Target, a DUF3168 domain-containing protein: MGKVNVSDVYACIHSTLRQDPEIFAMLGLAADVSPEDLATKIQKRKKPQDFVQHNLPLITFYKNPGARGENYLEYRFIVDFDIYTQDDVELAVNIADRICQIFDDHYFWMPKGSVLKGEYVTGAEDDIDLENTYKYFTQICFTIGIDEYKEVF

Starting binder: SNYFIMNRKDLKTVLAILDDFKPDLKAFWKKVRKTKKIKGMSVEEKKELLAKDFDELSGKIAKAYSAPENAEGLDIFLKYFAMRFDMALN

This is the structural model for those sequences.
Amino acid sequence: MGKVNVSDVYACIHSTLRQDPEIFAMLGLAADVSPEDLATKIQKRKKPQDFVQHNLPLITFYKNPGARGENYLEYRFIVDFDIYTQDDVELAVNIADRICQIFDDHYFWMPKGSVLKGEYVTGAEDDIDLENTYKYFTQICFTIGIDEYKEVF
Amino acid sequence: SNYFIMNRKDLKTVLAILDDFKPDLKAFWKKVRKTKKIKGMSVEEKKELLAKDFDELSGKIAKAYSAPENAEGLDIFLKYFAMRFDMALN
Repeated sequence: MGKVNVSDVYACIHSTLRQDPEIFAMLGLAADVSPEDLATKIQKRKKPQDFVQHNLPLITFYKNPGARGENYLEYRFIVDFDIYTQDDVELAVNIADRICQIFDDHYFWMPKGSVLKGEYVTGAEDDIDLENTYKYFTQICFTIGIDEYKEVF
Repeated sequence: SNYFIMNRKDLKTVLAILDDFKPDLKAFWKKVRKTKKIKGMSVEEKKELLAKDFDELSGKIAKAYSAPENAEGLDIFLKYFAMRFDMALN
């Protein structure tokens, strides 16, 4: 059983969000957005508050630390999605709901052959020390669901 | 790199294809690995050499899973197969 490469999972999540017309509509992005403009709206990492303030609405995501036996053998890990809007509670919750719809009870067929299962964990409003900024987060747990067909390719 | 998201229904179709065509896929990938080792042949030439085998296996799978309930899972599988073929030669 092989390890899951975290950067591959980040690339898969980013590509999924980038290809979703509903996420793009909610972020105000055209389908032909430049990589530079896309980078102001979807980020594979935490960002400082100055970046957040100037790039609303914004989605960031990153791996949450997890306990051994569930995350650290790379069989299971949690990804945090932080959603920031300009005091638009409904927009933030709608983005989070769409992320859950995309990933919960769905399976990612990774480029190197593993199949990961996504499962919703939790979501809530979160504190942020920025005026006129609303933050909501959601967590998706990814586990190796099927690994036995890796050798076929 | 591309990846493919599936609901449970589409996953079932993909797994069925993998089970049904495991020997055919293994035989195809053996040819791919052998072809990759040919010295003095470009990636494009290697792809051309394997194109008929790739198309024949893809067509066989598509025919076997042509029922409408398999349409989404089949599309996912064929795109994944094409992606892996391209990756193997680049």

All structures and effects reported here were computed rather than measured, with each effect resting on how a predictive model rated the interface.

## Variant 1: R8 and F81

The binder replacements R8->H and F81->Q were together expected to reduce affinity. R8, in the first helix, had formed a salt bridge with target D105 and lain against Y107, whereas the shorter, largely neutral histidine only grazed Y107. Q81, in the third helix, gave up a marginal contact with target F153, and binder L11 and L15 lost target I146. The missing salt bridge was a plausible cause, and the starting design remained the current lead.

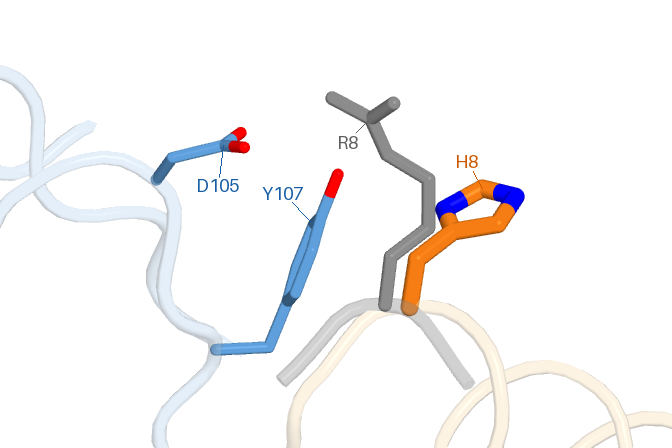
R8->H near target D105 and Y107, with the old side chain in gray, the new one in orange and target residues in blue. Dashes in these pictures mark polar contacts in a single prediction; a bond that most other predictions lack is treated as absent in the text.

## Variant 2: V14 and D19

Combining V14->L with D19->F was predicted to be highly damaging. In the binder's first helix, V14 had rested on target W109 and D19 had hydrogen-bonded to target Y149. The variant could not be placed reliably on the target, so crowding by the larger side chains and loss of the hydrogen bond were only possible explanations.

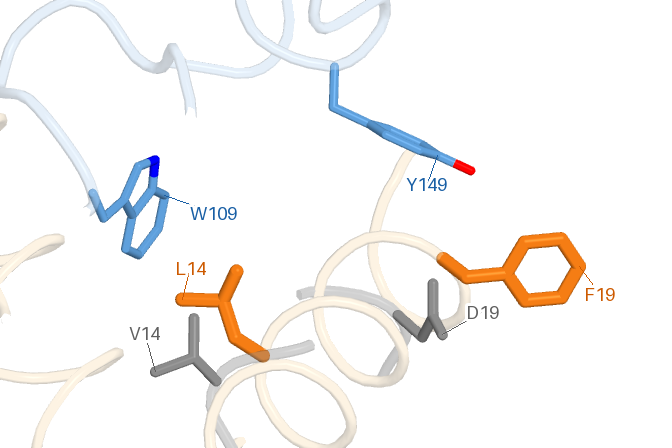
V14->L and D19->F beside target W109 and Y149.

## Variant 3: V14 and D19 again

With V14->F and D19->I, affinity was expected to fall sharply, and again no dependable binding arrangement emerged. Both pairs had enlarged binder residue 14 next to target W109 and exchanged the carboxylate at 19 for a hydrophobic group. Which change mattered was unresolved, and neither pair was kept.

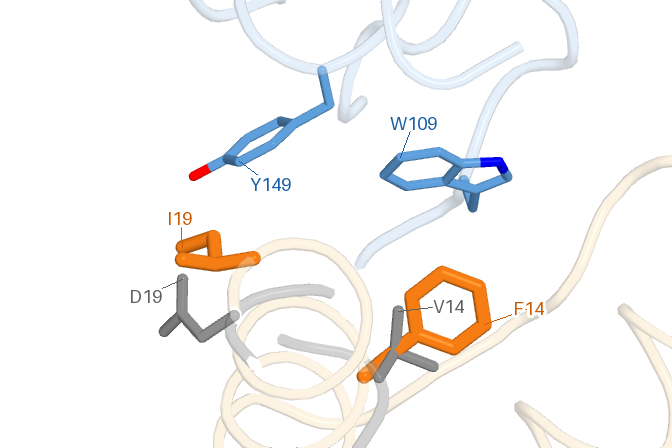
V14->F and D19->I with target W109 and Y149.

## Variant 4: I5 and W29

I5->Y together with W29->F was predicted to be advantageous. On the binder's strand, Y5 kept the isoleucine's contacts with target I102, H106 and F108, reached T16 and hydrogen-bonded to the I102 backbone. F29, in the first helix, met target F153 as the tryptophan had. A side chain offering both packing and a hydrogen bond probably suited position 5.

Elsewhere, binder Y3 gained a hydrogen bond to target S15, and binder Y80 packed against target P111. Binder L11 and L15 lost target I146, and D19 lost its hydrogen bond to Y149, suggesting that those contacts were dispensable. This variant became the current lead.

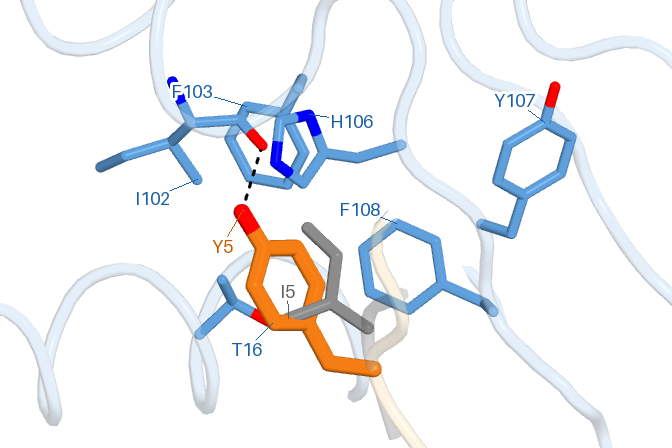
I5->Y among target T16, I102, H106 and F108.

## Variant 5: L11 and L25

The pair L11->F and L25->I, both in the binder's first helix, was expected to enhance affinity. F11 retained target Y107 and extended to V115, while I25 added target F153 to the existing contact with V152. Each covered more nonpolar surface, so either could have contributed. Both were carried into the current lead.

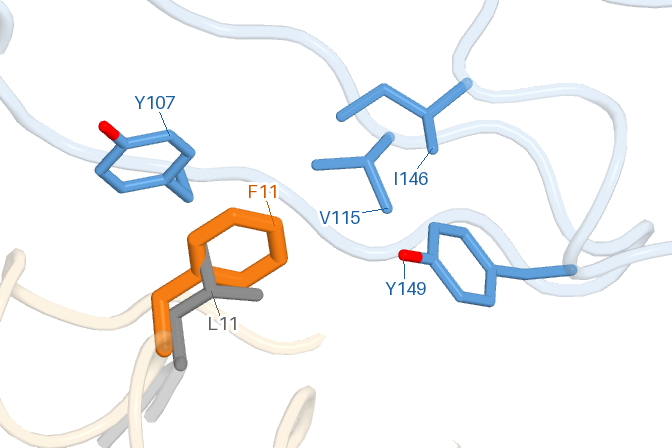
L11->F near target Y107, V115, I146 and Y149.

## Variant 6: N2 and Y5

N2->G with Y5->R was predicted to be tolerated, leaving affinity about the same. Binder residue 2, in a loop, stayed at the fringe of the interface. R5 preserved the tyrosine's packing and its bond to the target I102 backbone, and added hydrogen bonds to H106 and the Q101 backbone. Binder Y3, however, traded hydrogen bonds with target S15 and T16 for packing on P111. These changes may have offset one another, and the current lead was unchanged.

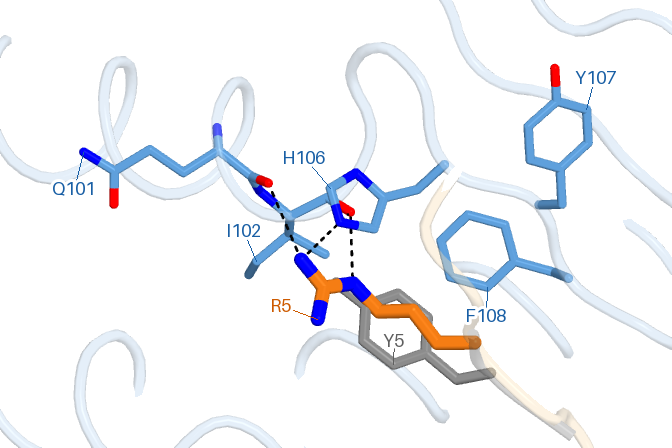
Y5->R among target Q101, I102, H106 and F108.

## Variant 7: F4 and R33

Introducing F4->T and R33->Q was expected to reduce affinity greatly. F4 had joined the binder's strand to target W109 through a backbone hydrogen bond, but T4 merely brushed Y107, F108 and W109. Q33, in the first helix, lost a faint contact with target F153. Binder Y3 shifted much as in the tolerated variant 6, making weakened strand pairing the likelier cause. Threonine generally suits strands, so the phenylalanine ring may have helped hold this one in position.

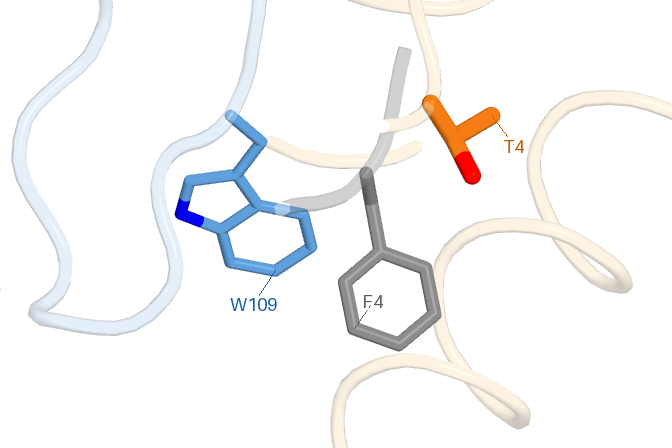
F4->T next to target W109.

## Variant 8: Y5 and Y80

For Y5->F combined with Y80->E, the prediction was severely damaging, and the modelled complex was too uncertain to interpret. F5 lacked the hydroxyl available for bonding to the target I102 backbone. Y80, in the binder's third helix, had packed against target W109 and F153 and hydrogen-bonded to the backbone of M110, P111 and G113. A shorter, negatively charged glutamate was presumably ill suited to those rings and to backbone carbonyls.

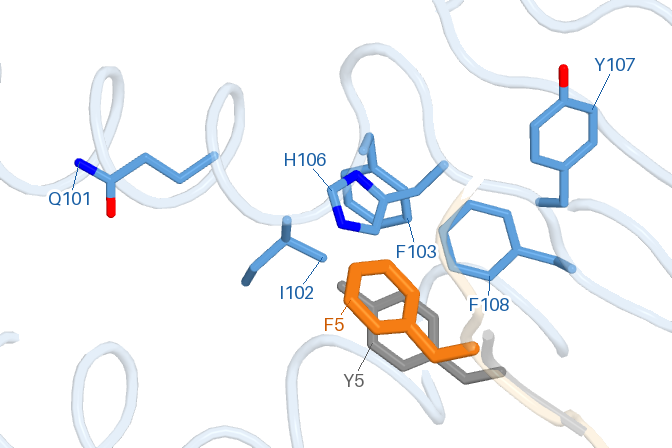
Y5->F near target Q101, I102, H106 and F108.

## Variant 9: F4, I25 and F81

The triple replacement F4->L, I25->E and F81->Q was expected to cause a large drop in affinity, and it gave no credible binding mode. It removed the ring from the binder residue paired with target W109. It also made polar two residues that had packed at the target's C-terminus, I25 against V152 and F153, and F81 against F153. Any of the three could have been responsible.

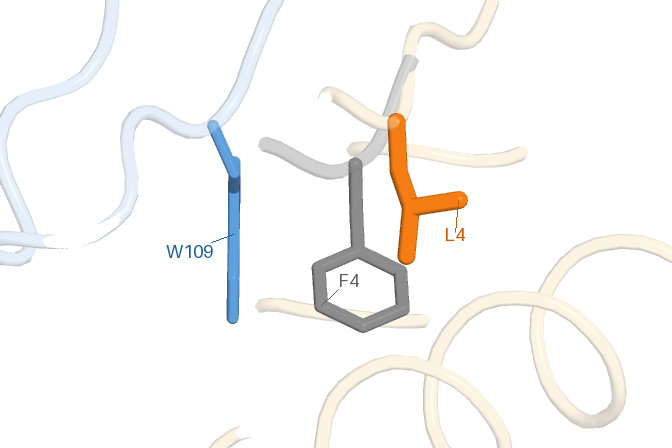
F4->L beside target W109.

## Variant 10: N7 and R84

N7->L plus R84->V was predicted to be strongly damaging, with the binder's position left uncertain. N7, in the loop after the binder's strand, had made only glancing contact with target D105, H106 and Y107. R84, in the third helix, had hydrogen-bonded to the target P111 backbone while lying against F153. Valine has neither that reach nor a side-chain donor, although an effect of L7 could not be excluded.

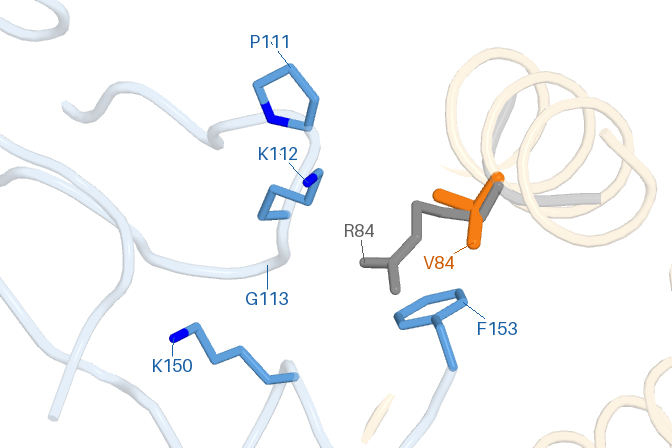
R84->V, overlaid on the earlier design's pose, near target P111, K112, G113 and F153.

## Variant 11: N7 and I76

When N7->R was paired with I76->F, a steep loss of affinity was expected, and no trustworthy complex was obtained. Binder N7 had been peripheral, and I76, in the third helix, had scarcely reached target W109, so the contacts did not explain the result. Asparagine often caps the start of a helix, and disturbing such a role might have affected both variants at position 7.

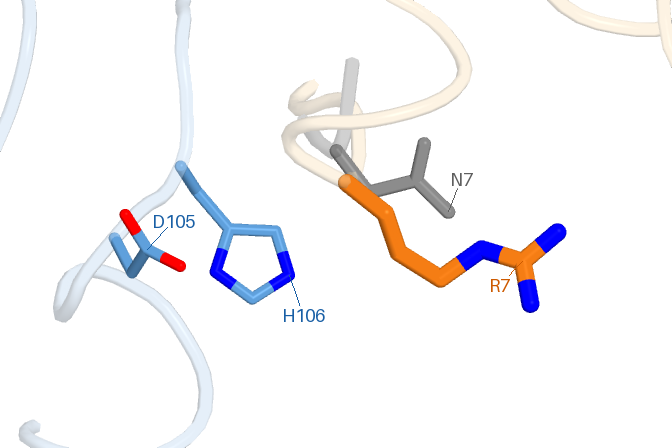
N7->R near target D105 and H106.

## Variant 12: Y5, T13 and K22

Y5->R, T13->V and K22->A were jointly expected to enhance affinity. As in variant 6, binder R5 hydrogen-bonded to target H106 and the Q101 and I102 backbones, and binder Y3 exchanged its hydrogen bonds for packing, here on target A11 and P111. In the first helix, residue 13 had no persistent target contact before or after, and A22 touched target V152 as the lysine had.

Because R5 had brought no net gain alongside G2, it could not be credited alone. The helix replacements may have helped, for instance through alanine's high helical propensity. All three entered the current lead.

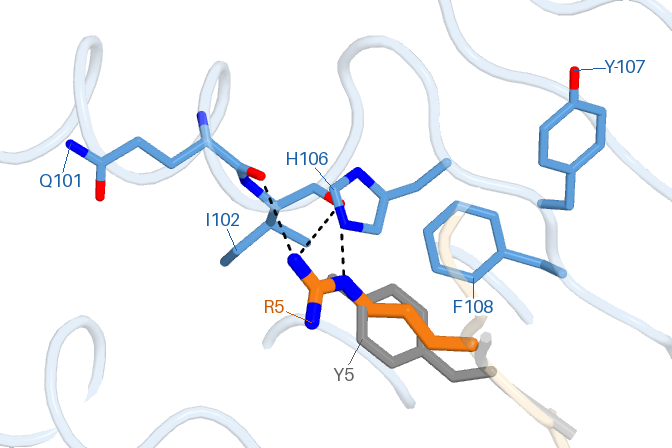
Y5->R with target Q101, I102, H106 and F108.

## Variant 13: F11 and F77

The combination of F11->M and F77->Y was predicted to be very damaging. Binder M11 still reached target Y107 and V115. Y77, in the third helix, kept target W109 but lost F153. Binder A22 and K26 also lost target V152, and I25 lost F153, which a new hydrogen bond from binder Y80 to W109 did not offset. The added hydroxyl may have disturbed nonpolar packing around the target's C-terminus, though losing the ring at 11 could also have counted.

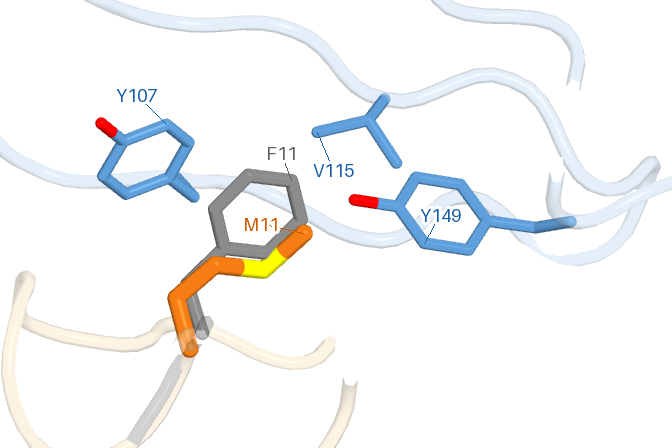
F11->M near target Y107, V115 and Y149.

## Variant 14: R8 and Y80

Making R8->V and Y80->R was expected to reduce affinity substantially. Binder V8 packed against target Y107 but could not form the D105 salt bridge. R80 still met target W109 and F153, yet of the tyrosine's bonds to the M110, P111 and G113 backbone, only that to M110 survived. Binder A22 lost target V152, and binder M87 lost P111. As in variant 8, a charged residue appeared a poor substitute for Y80, although neither variant isolated it.

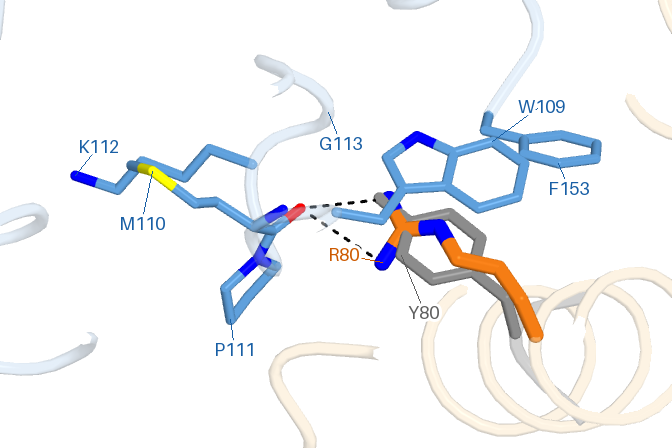
Y80->R among target W109, M110, P111, G113 and F153.

## Variant 15: F4 and R8

The prediction for F4->Y with R8->K was damaging. Binder Y4 maintained the backbone hydrogen bond to target W109. K8, despite its positive charge, packed against target Y107 and formed no salt bridge with D105. Arginine's longer reach and broad guanidinium group may have been needed for that pairing. The current lead was retained.

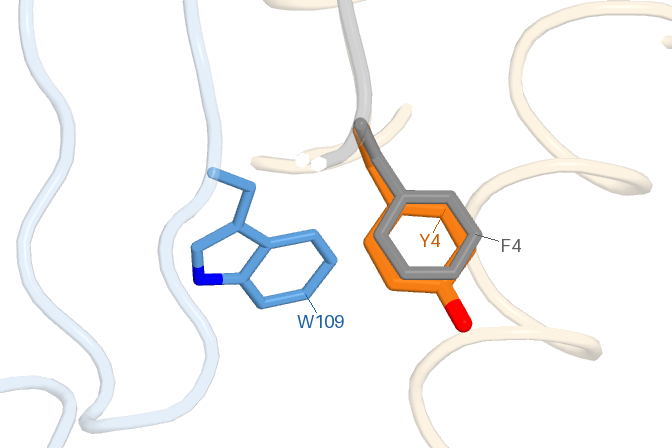
F4->Y alongside target W109.

## Variant 16: R8 and A22

R8->K, this time with A22->L, was expected to reduce affinity. Binder K8 again settled on target Y107 in place of D105, while L22 added target Y149 to the contact with V152. The extra packing, and the end of the close approach between R8 and like-charged target K117, apparently did not compensate for the salt bridge. Neither replacement was kept.

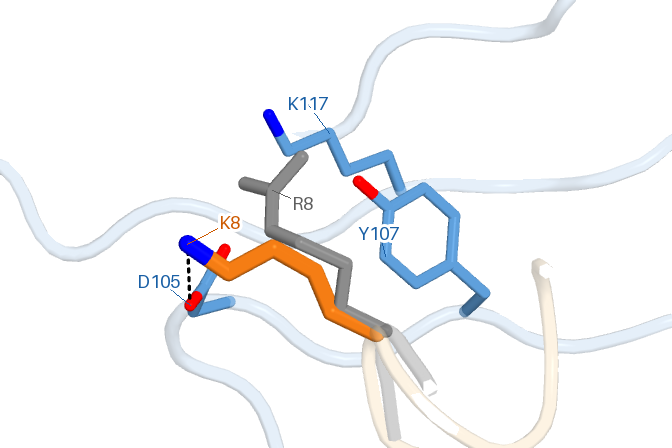
R8->K near target D105, Y107 and K117.

## Final design and target preferences

Variant 12 was the best design overall, with a confidently modelled interface and a large predicted advantage over the start. It carried I5->R (by way of tyrosine), L11->F, T13->V, K22->A, L25->I and W29->F.

Final binder: SNYFRMNRKDFKVVLAILDDFAPDIKAFFKKVRKTKKIKGMSVEEKKELLAKDFDELSGKIAKAYSAPENAEGLDIFLKYFAMRFDMALN

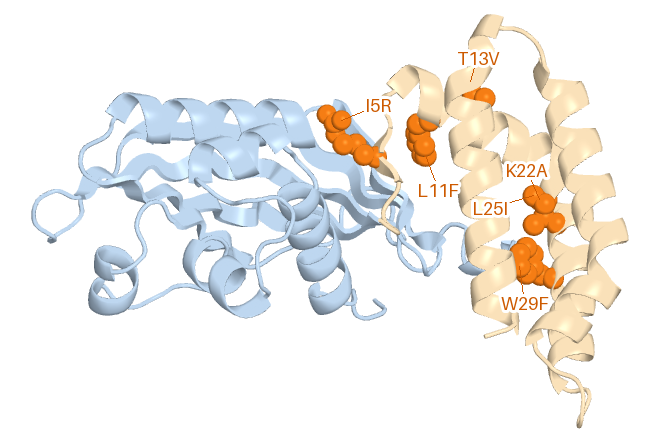
The final complex, with the target in pale blue, the binder in pale orange and side chains differing from the start as orange spheres.

Since every variant combined replacements, the preferences at single positions were inferences. The predictions favored a binder strand paired through residues 4 and 6 with target W109 and Y107, with phenylalanine at 4. Position 5 suited tyrosine or arginine, which could pack against target I102, H106 and F108 while donating hydrogen bonds. Arginine was preferred at 8, where histidine, valine and lysine all lost target D105.

The predictions also favored nonpolar cover from the binder's helices: F11 on target Y107 and V115, V14 and L18 on W109, and A22, I25, F29 and F77 around V152 and F153. Binder Y80 and R84 combined packing with hydrogen bonds to the backbone of the target's M110 to G113 segment.

Changes to avoid, according to the predictions, included a nonaromatic residue at binder position 4, charge at 25 or 80, a hydroxyl at 77, a short side chain at 84, replacement of N7, and added bulk at 14 together with a hydrophobic residue at 19.